# Mutating a minibinder against MopA

The target is the bacterial molybdenum-pterin-binding protein MopA.

Target sequence: MKTSARNHFAGEVSGIKSGAVNDEVTLKVGDATLVAIVTQDSTKALGLATGSKAFALIKASSVIVMVDADPAKISARNVLTGTVKAVKAGAVNTEVTITAGKLEIAAIITNESATRLGLAAGKPASAVVKASSVIIAVD

Starting binder sequence: WDYVLEIFTPGGKKIVIDDEEFAELDSQYAKVPEDAPARLRIRRRSGRSMTFAFLNGAAMKSFIDDEFL

The two are predicted to dock like this:
Amino acid sequence: MKTSARNHFAGEVSGIKSGAVNDEVTLKVGDATLVAIVTQDSTKALGLATGSKAFALIKASSVIVMVDADPAKISARNVLTGTVKAVKAGAVNTEVTITAGKLEIAAIITNESATRLGLAAGKPASAVVKASSVIIAVD
Amino acid sequence: WDYVLEIFTPGGKKIVIDDEEFAELDSQYAKVPEDAPARLRIRRRSGRSMTFAFLNGAAMKSFIDDEFL
Repeated sequence: MKTSARNHFAGEVSGIKSGAVNDEVTLKVGDATLVAIVTQDSTKALGLATGSKAFALIKASSVIVMVDADPAKISARNVLTGTVKAVKAGAVNTEVTITAGKLEIAAIITNESATRLGLAAGKPASAVVKASSVIIAVD
Repeated sequence: WDYVLEIFTPGGKKIVIDDEEFAELDSQYAKVPEDAPARLRIRRRSGRSMTFAFLNGAAMKSFIDDEFL
């Protein structure tokens, strides 16, 4: 299944923390853990449990790129720190690829932002994603 | 198309969108609350499917628009 979400990670559910309306689902992907928010009904409907296979999908436009990010000061639950692999400028937007461990994360940001942050291959940077922006899917 | 879209909403009937209904996608979207949870199943004619969980109908509609429009 091909999707428009540039970031498509296959993984295994490593934990589910139940809330009143929503569940916090953690997915082990590569050497990282991603946190997603899923409604309780969807957790049940998708059959999510620790050990379940699932996919995390993240739109590239939902990824924030930060330089010198401090995860302790950021409310977004997913802070994936690594190194810029590529910077591809288009007419208005720039695609930035960040390698964080075994994961490659694509972000779409404005050209002005890419310039202002001094993004270039080799530069340390973090991909920052809210748990609510992570789409969980199953086969 | 070789797939069918199935949309699940709280308290609502399953919405099925195939080739014929896709021309009426806007009217089908009217049945999906923007602020309520939604699930989307994309089912191929081969029987393969993938089901996606969305916190709200707006996010699901944006995903469908990006994928199919």

All structures and outcomes here are computational predictions, and none has been measured in a lab.

## Step 1: Arg39His, Phe52Thr, Leu55Met

The binder's Arg39 hydrogen-bonds to target Ser42 and lies against Ala45 and Leu46. Its Phe52 covers target Thr3, Leu57, Ile135 and Ala137, while its Leu55 meets Ile37, Val38 and Ser132.

The variant is a much poorer predicted binder than the starting design, our first baseline, and has no reliable placement. Replacing a broad hydrophobic ring with small, polar threonine may be costly, but three simultaneous mutations cannot be disentangled.

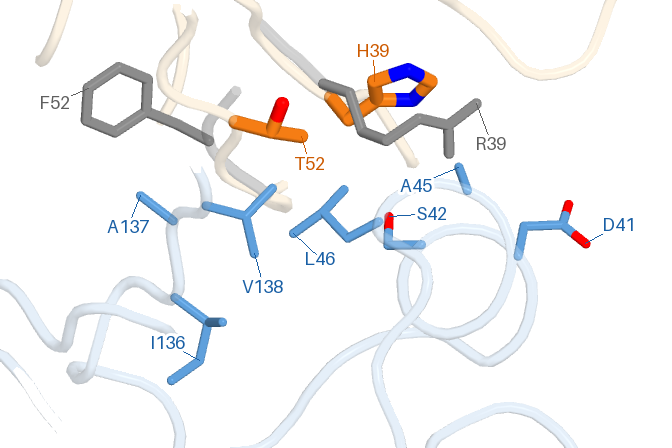
Phe52Thr and Arg39His overlaid on the baseline pose near target Ser42, Leu46 and Ala137, with old side chains gray, new ones orange and target residues blue. Throughout, dashed lines are the polar contacts of just the one model drawn; a bond that most other predictions lack is treated as absent in the text.

## Step 2: Met50Trp, Phe54Leu

Both positions lie on the binder's fourth strand, where Met50 contacts target Met1, Phe55 and Ala137, and Phe54 contacts Ile135.

This is a far poorer predicted binder, with an uncertain pose. Rigid tryptophan may not fit where flexible methionine does, or leucine may cover Ile135 less well.

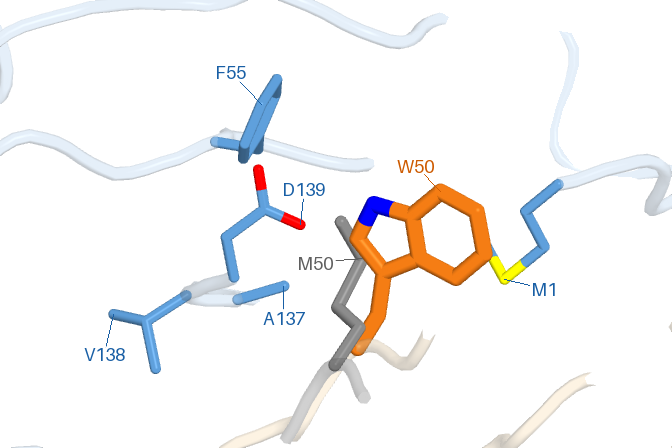
Met50Trp beside target Met1, Phe55 and Ala137.

## Step 3: Leu55Phe, Phe63Met

The binder's loop residue Leu55 rests on target Ile37, Val38 and Ser132. Phe63, in its second helix, touches target Thr3.

The pair gives a much poorer predicted binder. The new Phe55 loses target Val38, Met63 only grazes Thr3 and Ile135, and the binder's Arg39 loses its hydrogen bond to Ser42. The larger ring may seat poorly, loosening nearby contacts.

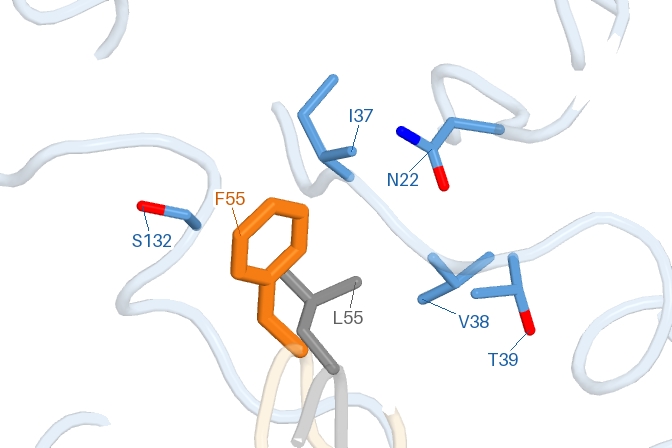
Leu55Phe among target Ile37, Val38 and Ser132.

## Step 4: Phe52Tyr, Ala53Ser, Phe54Ile

These mutations run along the fourth strand. Both phenylalanines touch target Ile135, and Ala53 between them contacts Leu46 and pairs its backbone with Ile136.

The result is a much poorer predicted binder that cannot be placed confidently. One plausible cause is that two new hydroxyls face greasy surfaces without hydrogen-bond partners.

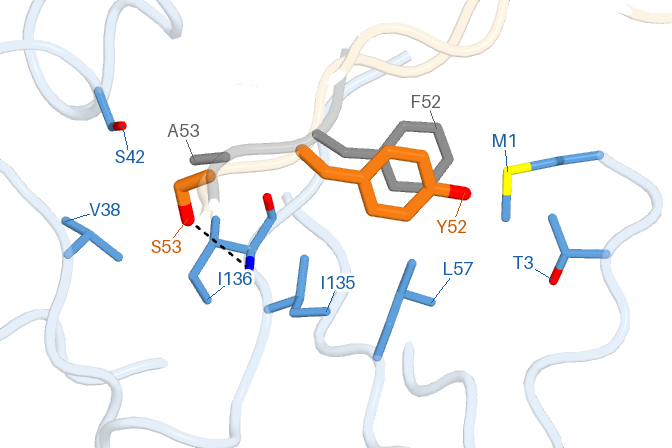
Phe52Tyr and Ala53Ser near target Leu57, Ile135 and Ile136.

## Step 5: Met50Leu, Thr51Tyr, Ala53Ile

Met50 lies against target Met1, Phe55 and Ala137. Thr51 and Ala53 make backbone hydrogen bonds to target Val138 and Ile136, pairing a binder strand with a target strand.

Here the design is a far poorer predicted binder, without a trustworthy pose. Alternate strand residues point the same way, so enlarging both 51 and 53 may crowd one face and prevent pairing.

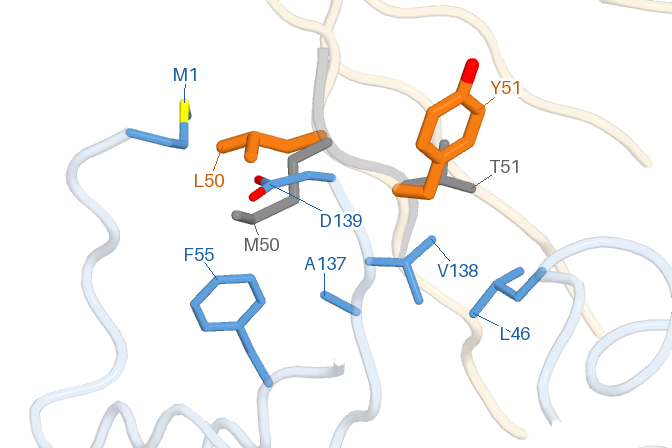
Met50Leu and Thr51Tyr overlaid on the baseline pose near target Leu46, Phe55 and Val138.

## Step 6: Pro37Ile, Thr51Val

The binder's Pro37 sits in a loop against target Thr39, and Thr51 bonds to Val138 through its backbone.

The variant is a much poorer predicted binder, and its position is unresolved. Valine closely matches threonine in shape, so losing proline's rigidity is a reasonable, unproven suspect.

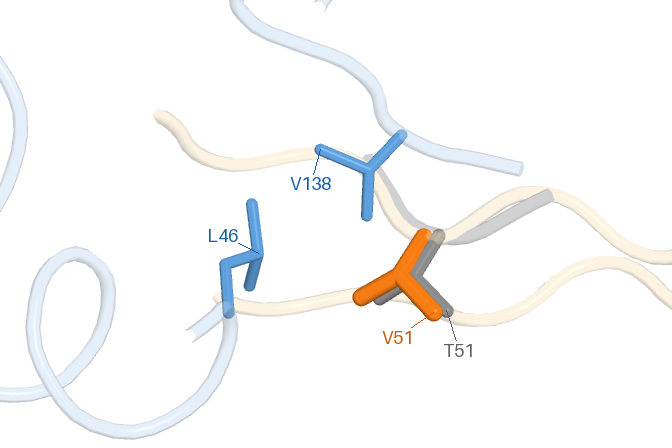
Thr51Val beside target Leu46 and Val138.

## Step 7: Ser49Tyr, Thr51Met

Ser49, on the fourth strand, only brushes target Val138 and Asp139, close to Thr51's backbone link with Val138.

A far poorer predicted binder results, again with no dependable pose. Both replacements are larger and might obstruct the strands' close approach.

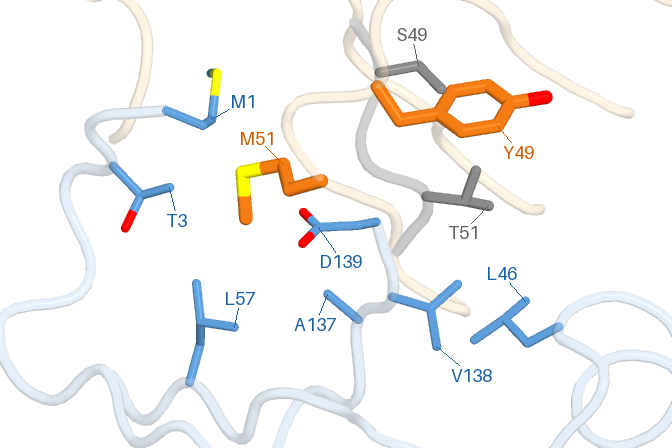
Thr51Met and Ser49Tyr overlaid on the baseline pose near target Leu46, Val138 and Asp139.

## Step 8: Leu55Gln, Phe63Lys

The binder's Leu55 contacts target Ile37, Val38 and Ser132, and its Phe63 contacts Thr3.

This too is a much poorer predicted binder that lacks a settled placement. Polar replacements probably sacrifice hydrophobic packing, and lysine may be repelled by target Arg6 and Lys59.

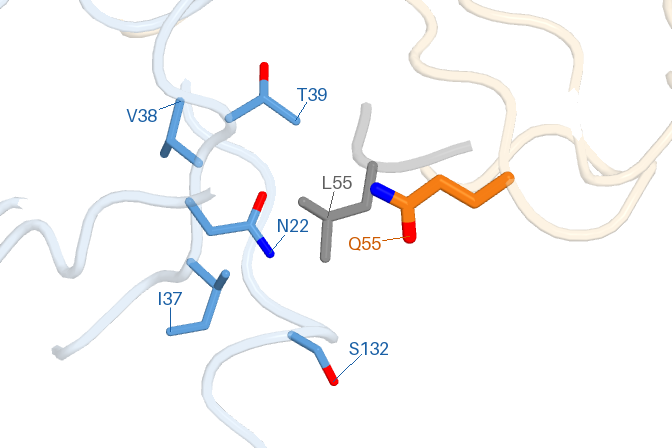
Leu55Gln overlaid on the baseline pose near target Ile37, Val38 and Ser132.

## Step 9: Asp18Lys, Leu69Gln

Neither Asp18, on the binder's second strand, nor its terminal Leu69 touches the target consistently.

The variant is a better predicted binder and becomes the baseline. The new residues also lack steady target contacts, so these cannot explain the gain. An effect on the binder's own fold is possible.

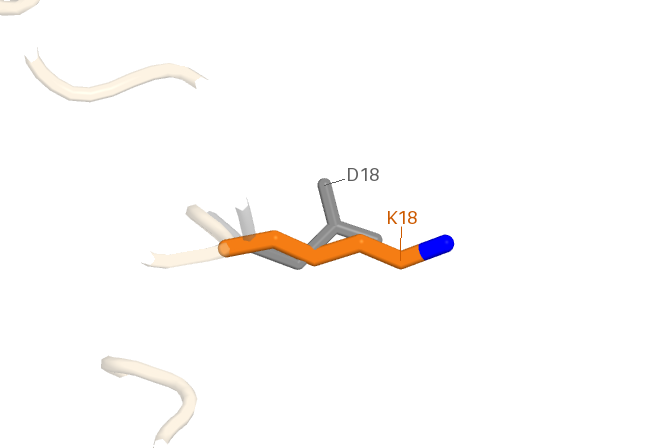
Asp18Lys, with no target residue close enough to draw.

## Step 10: Arg48Lys, Met50Leu, Asp66Tyr

On the fourth strand, Arg48 skims target Asp139, and Met50 contacts target Phe55 and Ala137. Asp66, in the second helix, forms a salt bridge with target Lys59.

Together these make a poorer predicted binder. Lys48 makes no lasting contact, Leu50 adds Val138 to its neighbours, and Tyr66 rests on Ser4. The lost salt bridge may outweigh the added packing.

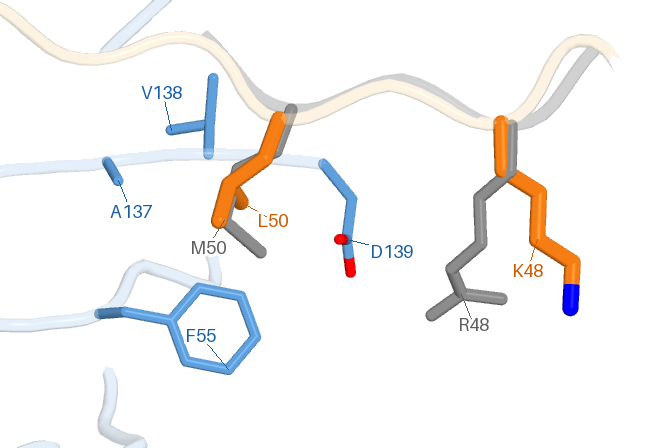
Met50Leu and Arg48Lys near target Phe55, Ala137, Val138 and Asp139.

## Step 11: Pro37Gln, Met50Phe

Pro37 leans on target Thr39, and Met50 on target Phe55 and Ala137.

The outcome is a poorer predicted binder. Gln37 merely grazes Asp41, while Phe50 keeps Phe55 and trades Ala137 for Met1, Val138 and Asp139. The binder's Phe54 gains a backbone bond to Thr39, but Arg39 loses Ser42 and Ala53 swaps Leu46 for Val38. The new contacts apparently do not compensate for loosening the hold on the target helix.

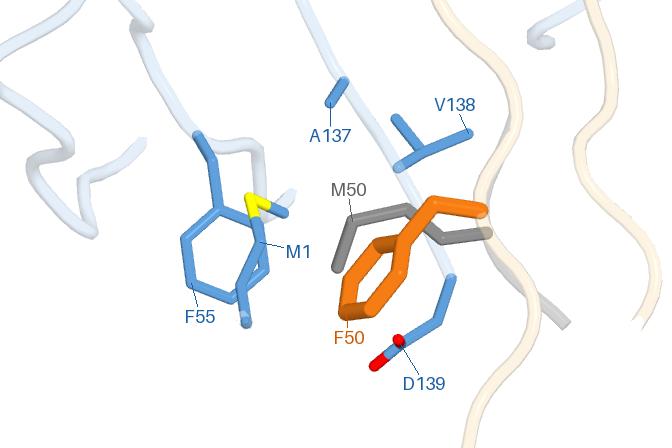
Met50Phe beside target Met1, Phe55, Val138 and Asp139.

## Step 12: Ala53Tyr, Glu67Gln

Ala53 touches target Leu46 and pairs with Ile136. Glu67, in the second helix, now forms a salt bridge with target Arg6.

The design is a far poorer predicted binder with no convincing pose. Tyrosine probably overfills alanine's space, although removing the negative charge could also contribute.

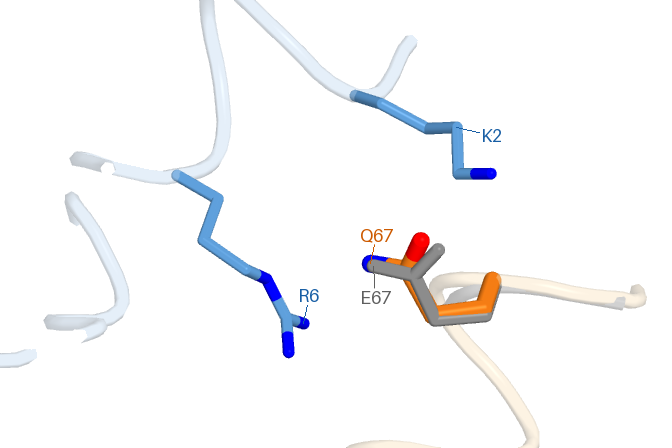
Glu67Gln overlaid on the baseline pose near target Lys2 and Arg6.

## Step 13: Lys13Glu, Tyr29Leu, Asn56Ser

The binder's Lys13 and Asn56 sit in loops and Tyr29 in its first helix, all without persistent target contacts.

This combination is a better predicted binder and is carried forward as the baseline. The replacements make no steady contacts either, leaving the improvement unexplained.

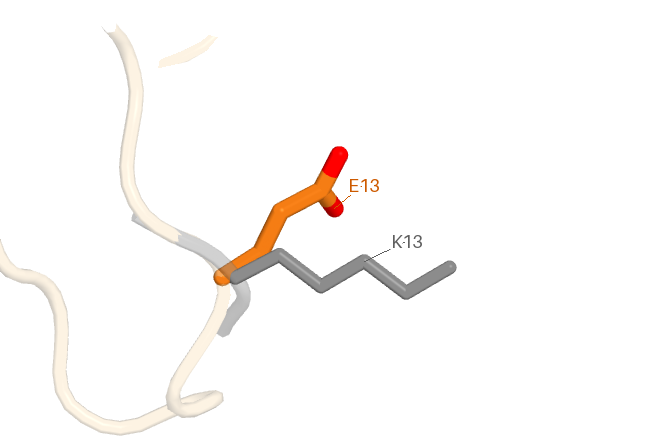
Lys13Glu, with no target residue within drawing range.

## Step 14: Thr51Val, Phe52Ala, Asp66Asn

Thr51 now touches target Leu46 as well as pairing with Val138. Phe52 covers Leu57, Ile135 and Ala137, and Asp66 bridges to target Lys59.

The variant is a poorer predicted binder. Val51 preserves threonine's contacts, but Ala52 reaches only Ala137, and neutral Asn66 touches Lys59 without a salt bridge. Met50 also leaves target Phe55. Reduced hydrophobic coverage and lost charge pairing are both likely costs.

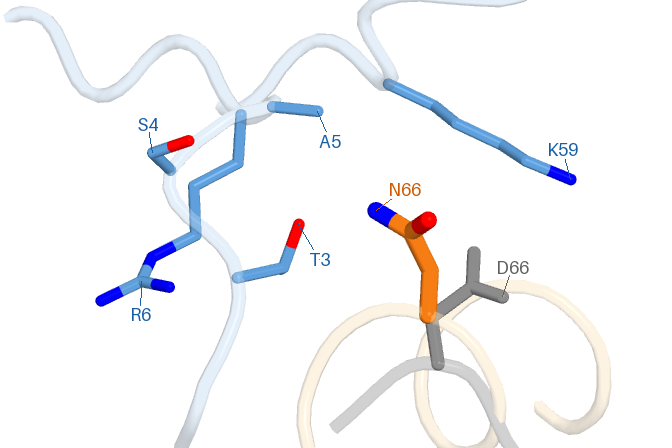
Asp66Asn near target Arg6 and Lys59.

## Step 15: Ala59Gln, Ser62Asp

In the binder's second helix, Ala59 has no steady target contact, and Ser62 hydrogen-bonds to the target's Lys59.

The pair yields a better predicted binder, which becomes the baseline. Gln59 reaches the backbone of target Ser132 with a hydrogen bond, and Asp62 forms a salt bridge with target Lys59. Either added reach or complementary charge, or both, could account for the gain.

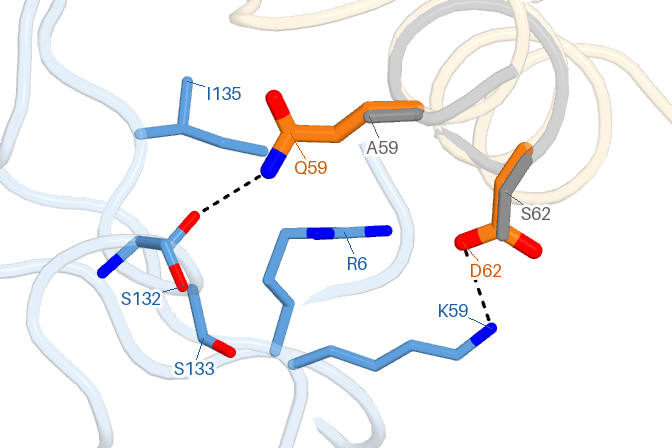
Ser62Asp and Ala59Gln near target Arg6, Lys59 and Ser132.

## Step 16: Arg39His, Asp62Arg

Arg39, on the third strand, bonds to target Ser42 and lies along Ala45 and Leu46. Asp62 pairs with target Lys59.

These mutations produce a poorer predicted binder. His39 retains the hydrogen bond and Leu46 but misses Ala45, while Arg62 has no stable target contact. Reversing the charge opposite a lysine seems the likelier cause.

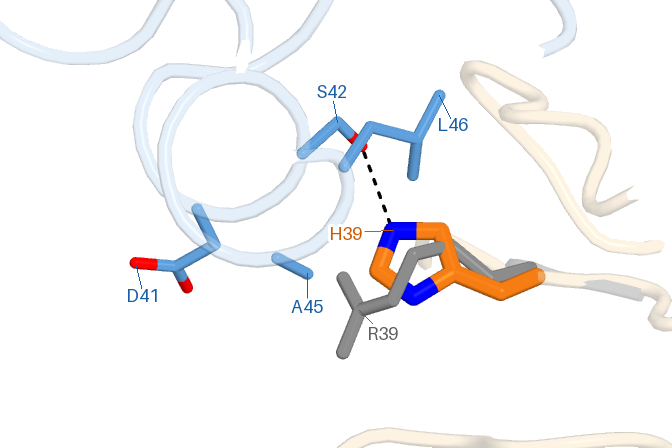
Arg39His beside target Ser42, Ala45 and Leu46.

## Step 17: Thr51Ser, Phe54Tyr

Thr51 contacts target Leu46 and bonds to the Val138 backbone, and Phe54 rests on Ile135.

The variant is a much poorer predicted binder, and its pose shifts. Ser51 now meets target Phe55 and Asp139, while Tyr54 moves to Ser42, Ala45 and Leu46. The binder's Trp1 and Tyr3 reach target His8, but Pro37 loses Thr39 and Arg39 loses Ser42. Removing a methyl and adding a hydroxyl seem enough to upset the strand pairing.

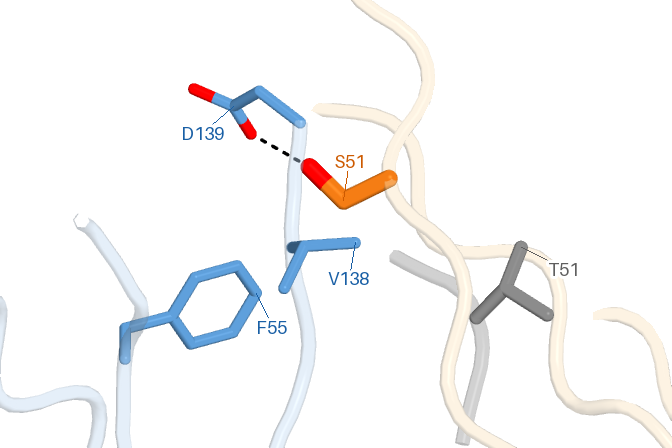
Thr51Ser near target Phe55, Val138 and Asp139, with the old binder overlaid on the new pose.

## Step 18: Asp66Glu, Glu67Tyr

Asp66 now bridges to both target Arg6 and Lys59, while Glu67 only brushes Met1 and Arg6.

A poorer predicted binder emerges. Glu66 touches Lys59 but makes neither salt bridge, and Tyr67 lies against Met1. Glutamate keeps the charge, yet its extra length may misplace it.

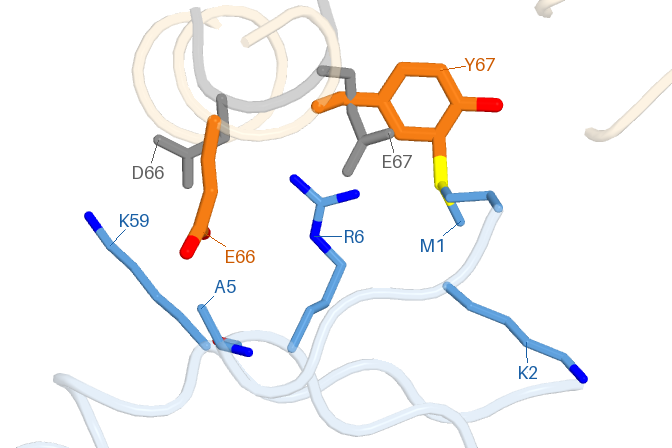
Asp66Glu and Glu67Tyr near target Met1, Arg6 and Lys59.

## Step 19: Pro37Ile, Gln59Lys

Pro37 contacts target Thr39, and the binder's Gln59 hydrogen-bonds to the Ser132 backbone.

This is a far poorer predicted binder. Ile37 keeps Thr39, but the new lysine hardly reaches Ser132. Despite added packing on target Met1 and Thr3, Arg39 loses its bond to Ser42 and Ala53 loses Leu46. A looser loop or the missing glutamine bond could be responsible.

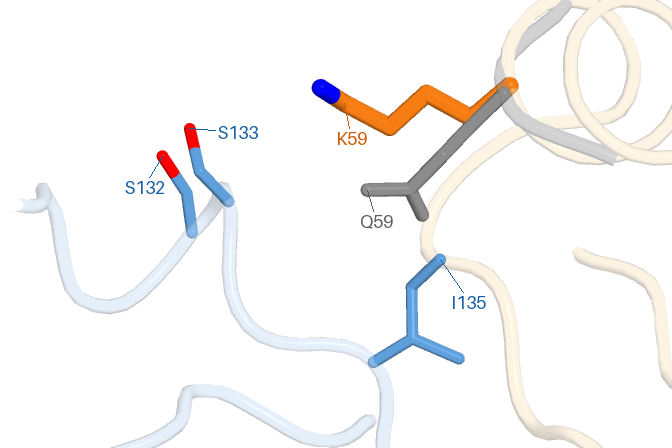
Gln59Lys near target Ser132, Ser133 and Ile135.

## What MopA wants from a binder

The best design is the baseline from step 15, which also carries the mutations of steps 9 and 13. It is a much better predicted binder than the start, with a confidently modelled interface.

Final binder sequence: WDYVLEIFTPGGEKIVIKDEEFAELDSQLAKVPEDAPARLRIRRRSGRSMTFAFLSGAQMKDFIDDEFQ

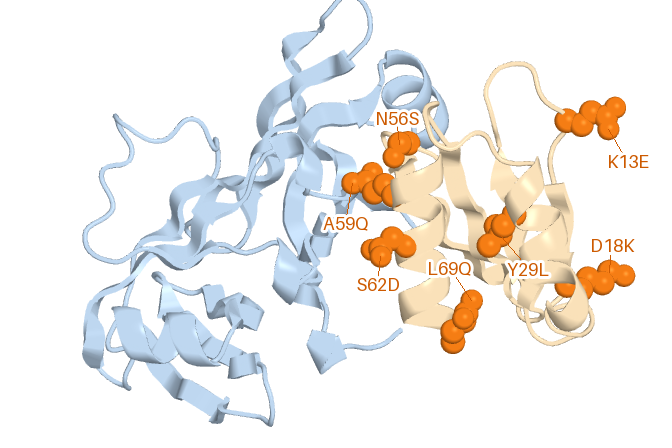
The final complex, with the target pale blue, the binder pale orange and side chains that differ from the start as orange spheres.

Because mutations always came in groups, individual preferences remain inferences. The predictions favor a binder strand paired with target Ile136 and Val138, with compact Thr51 and Ala53 facing Leu46. Around these they favor hydrophobic side chains: Met50 on target Phe55 and Ala137, Phe52 over Leu57, Ile135 and Ala137, Phe54 on Ile135, and Leu55 against Ile37 and Val38.

At the edges, the favored design keeps rigid Pro37 on target Thr39, long Arg39 along Ser42, Ala45 and Leu46, and Phe63 against Arg6. Its Gln59 bonds to Ser132, while the short acidic side chains of Asp62 and Asp66 meet target Lys59, with Asp66 also reaching Arg6.

The predictions argue against adding bulk at binder positions 50, 51 and 53, shrinking Phe52, making the hydrophobic contacts polar, replacing Pro37, or putting positive charge on the helix that faces the target's Arg6 and Lys59.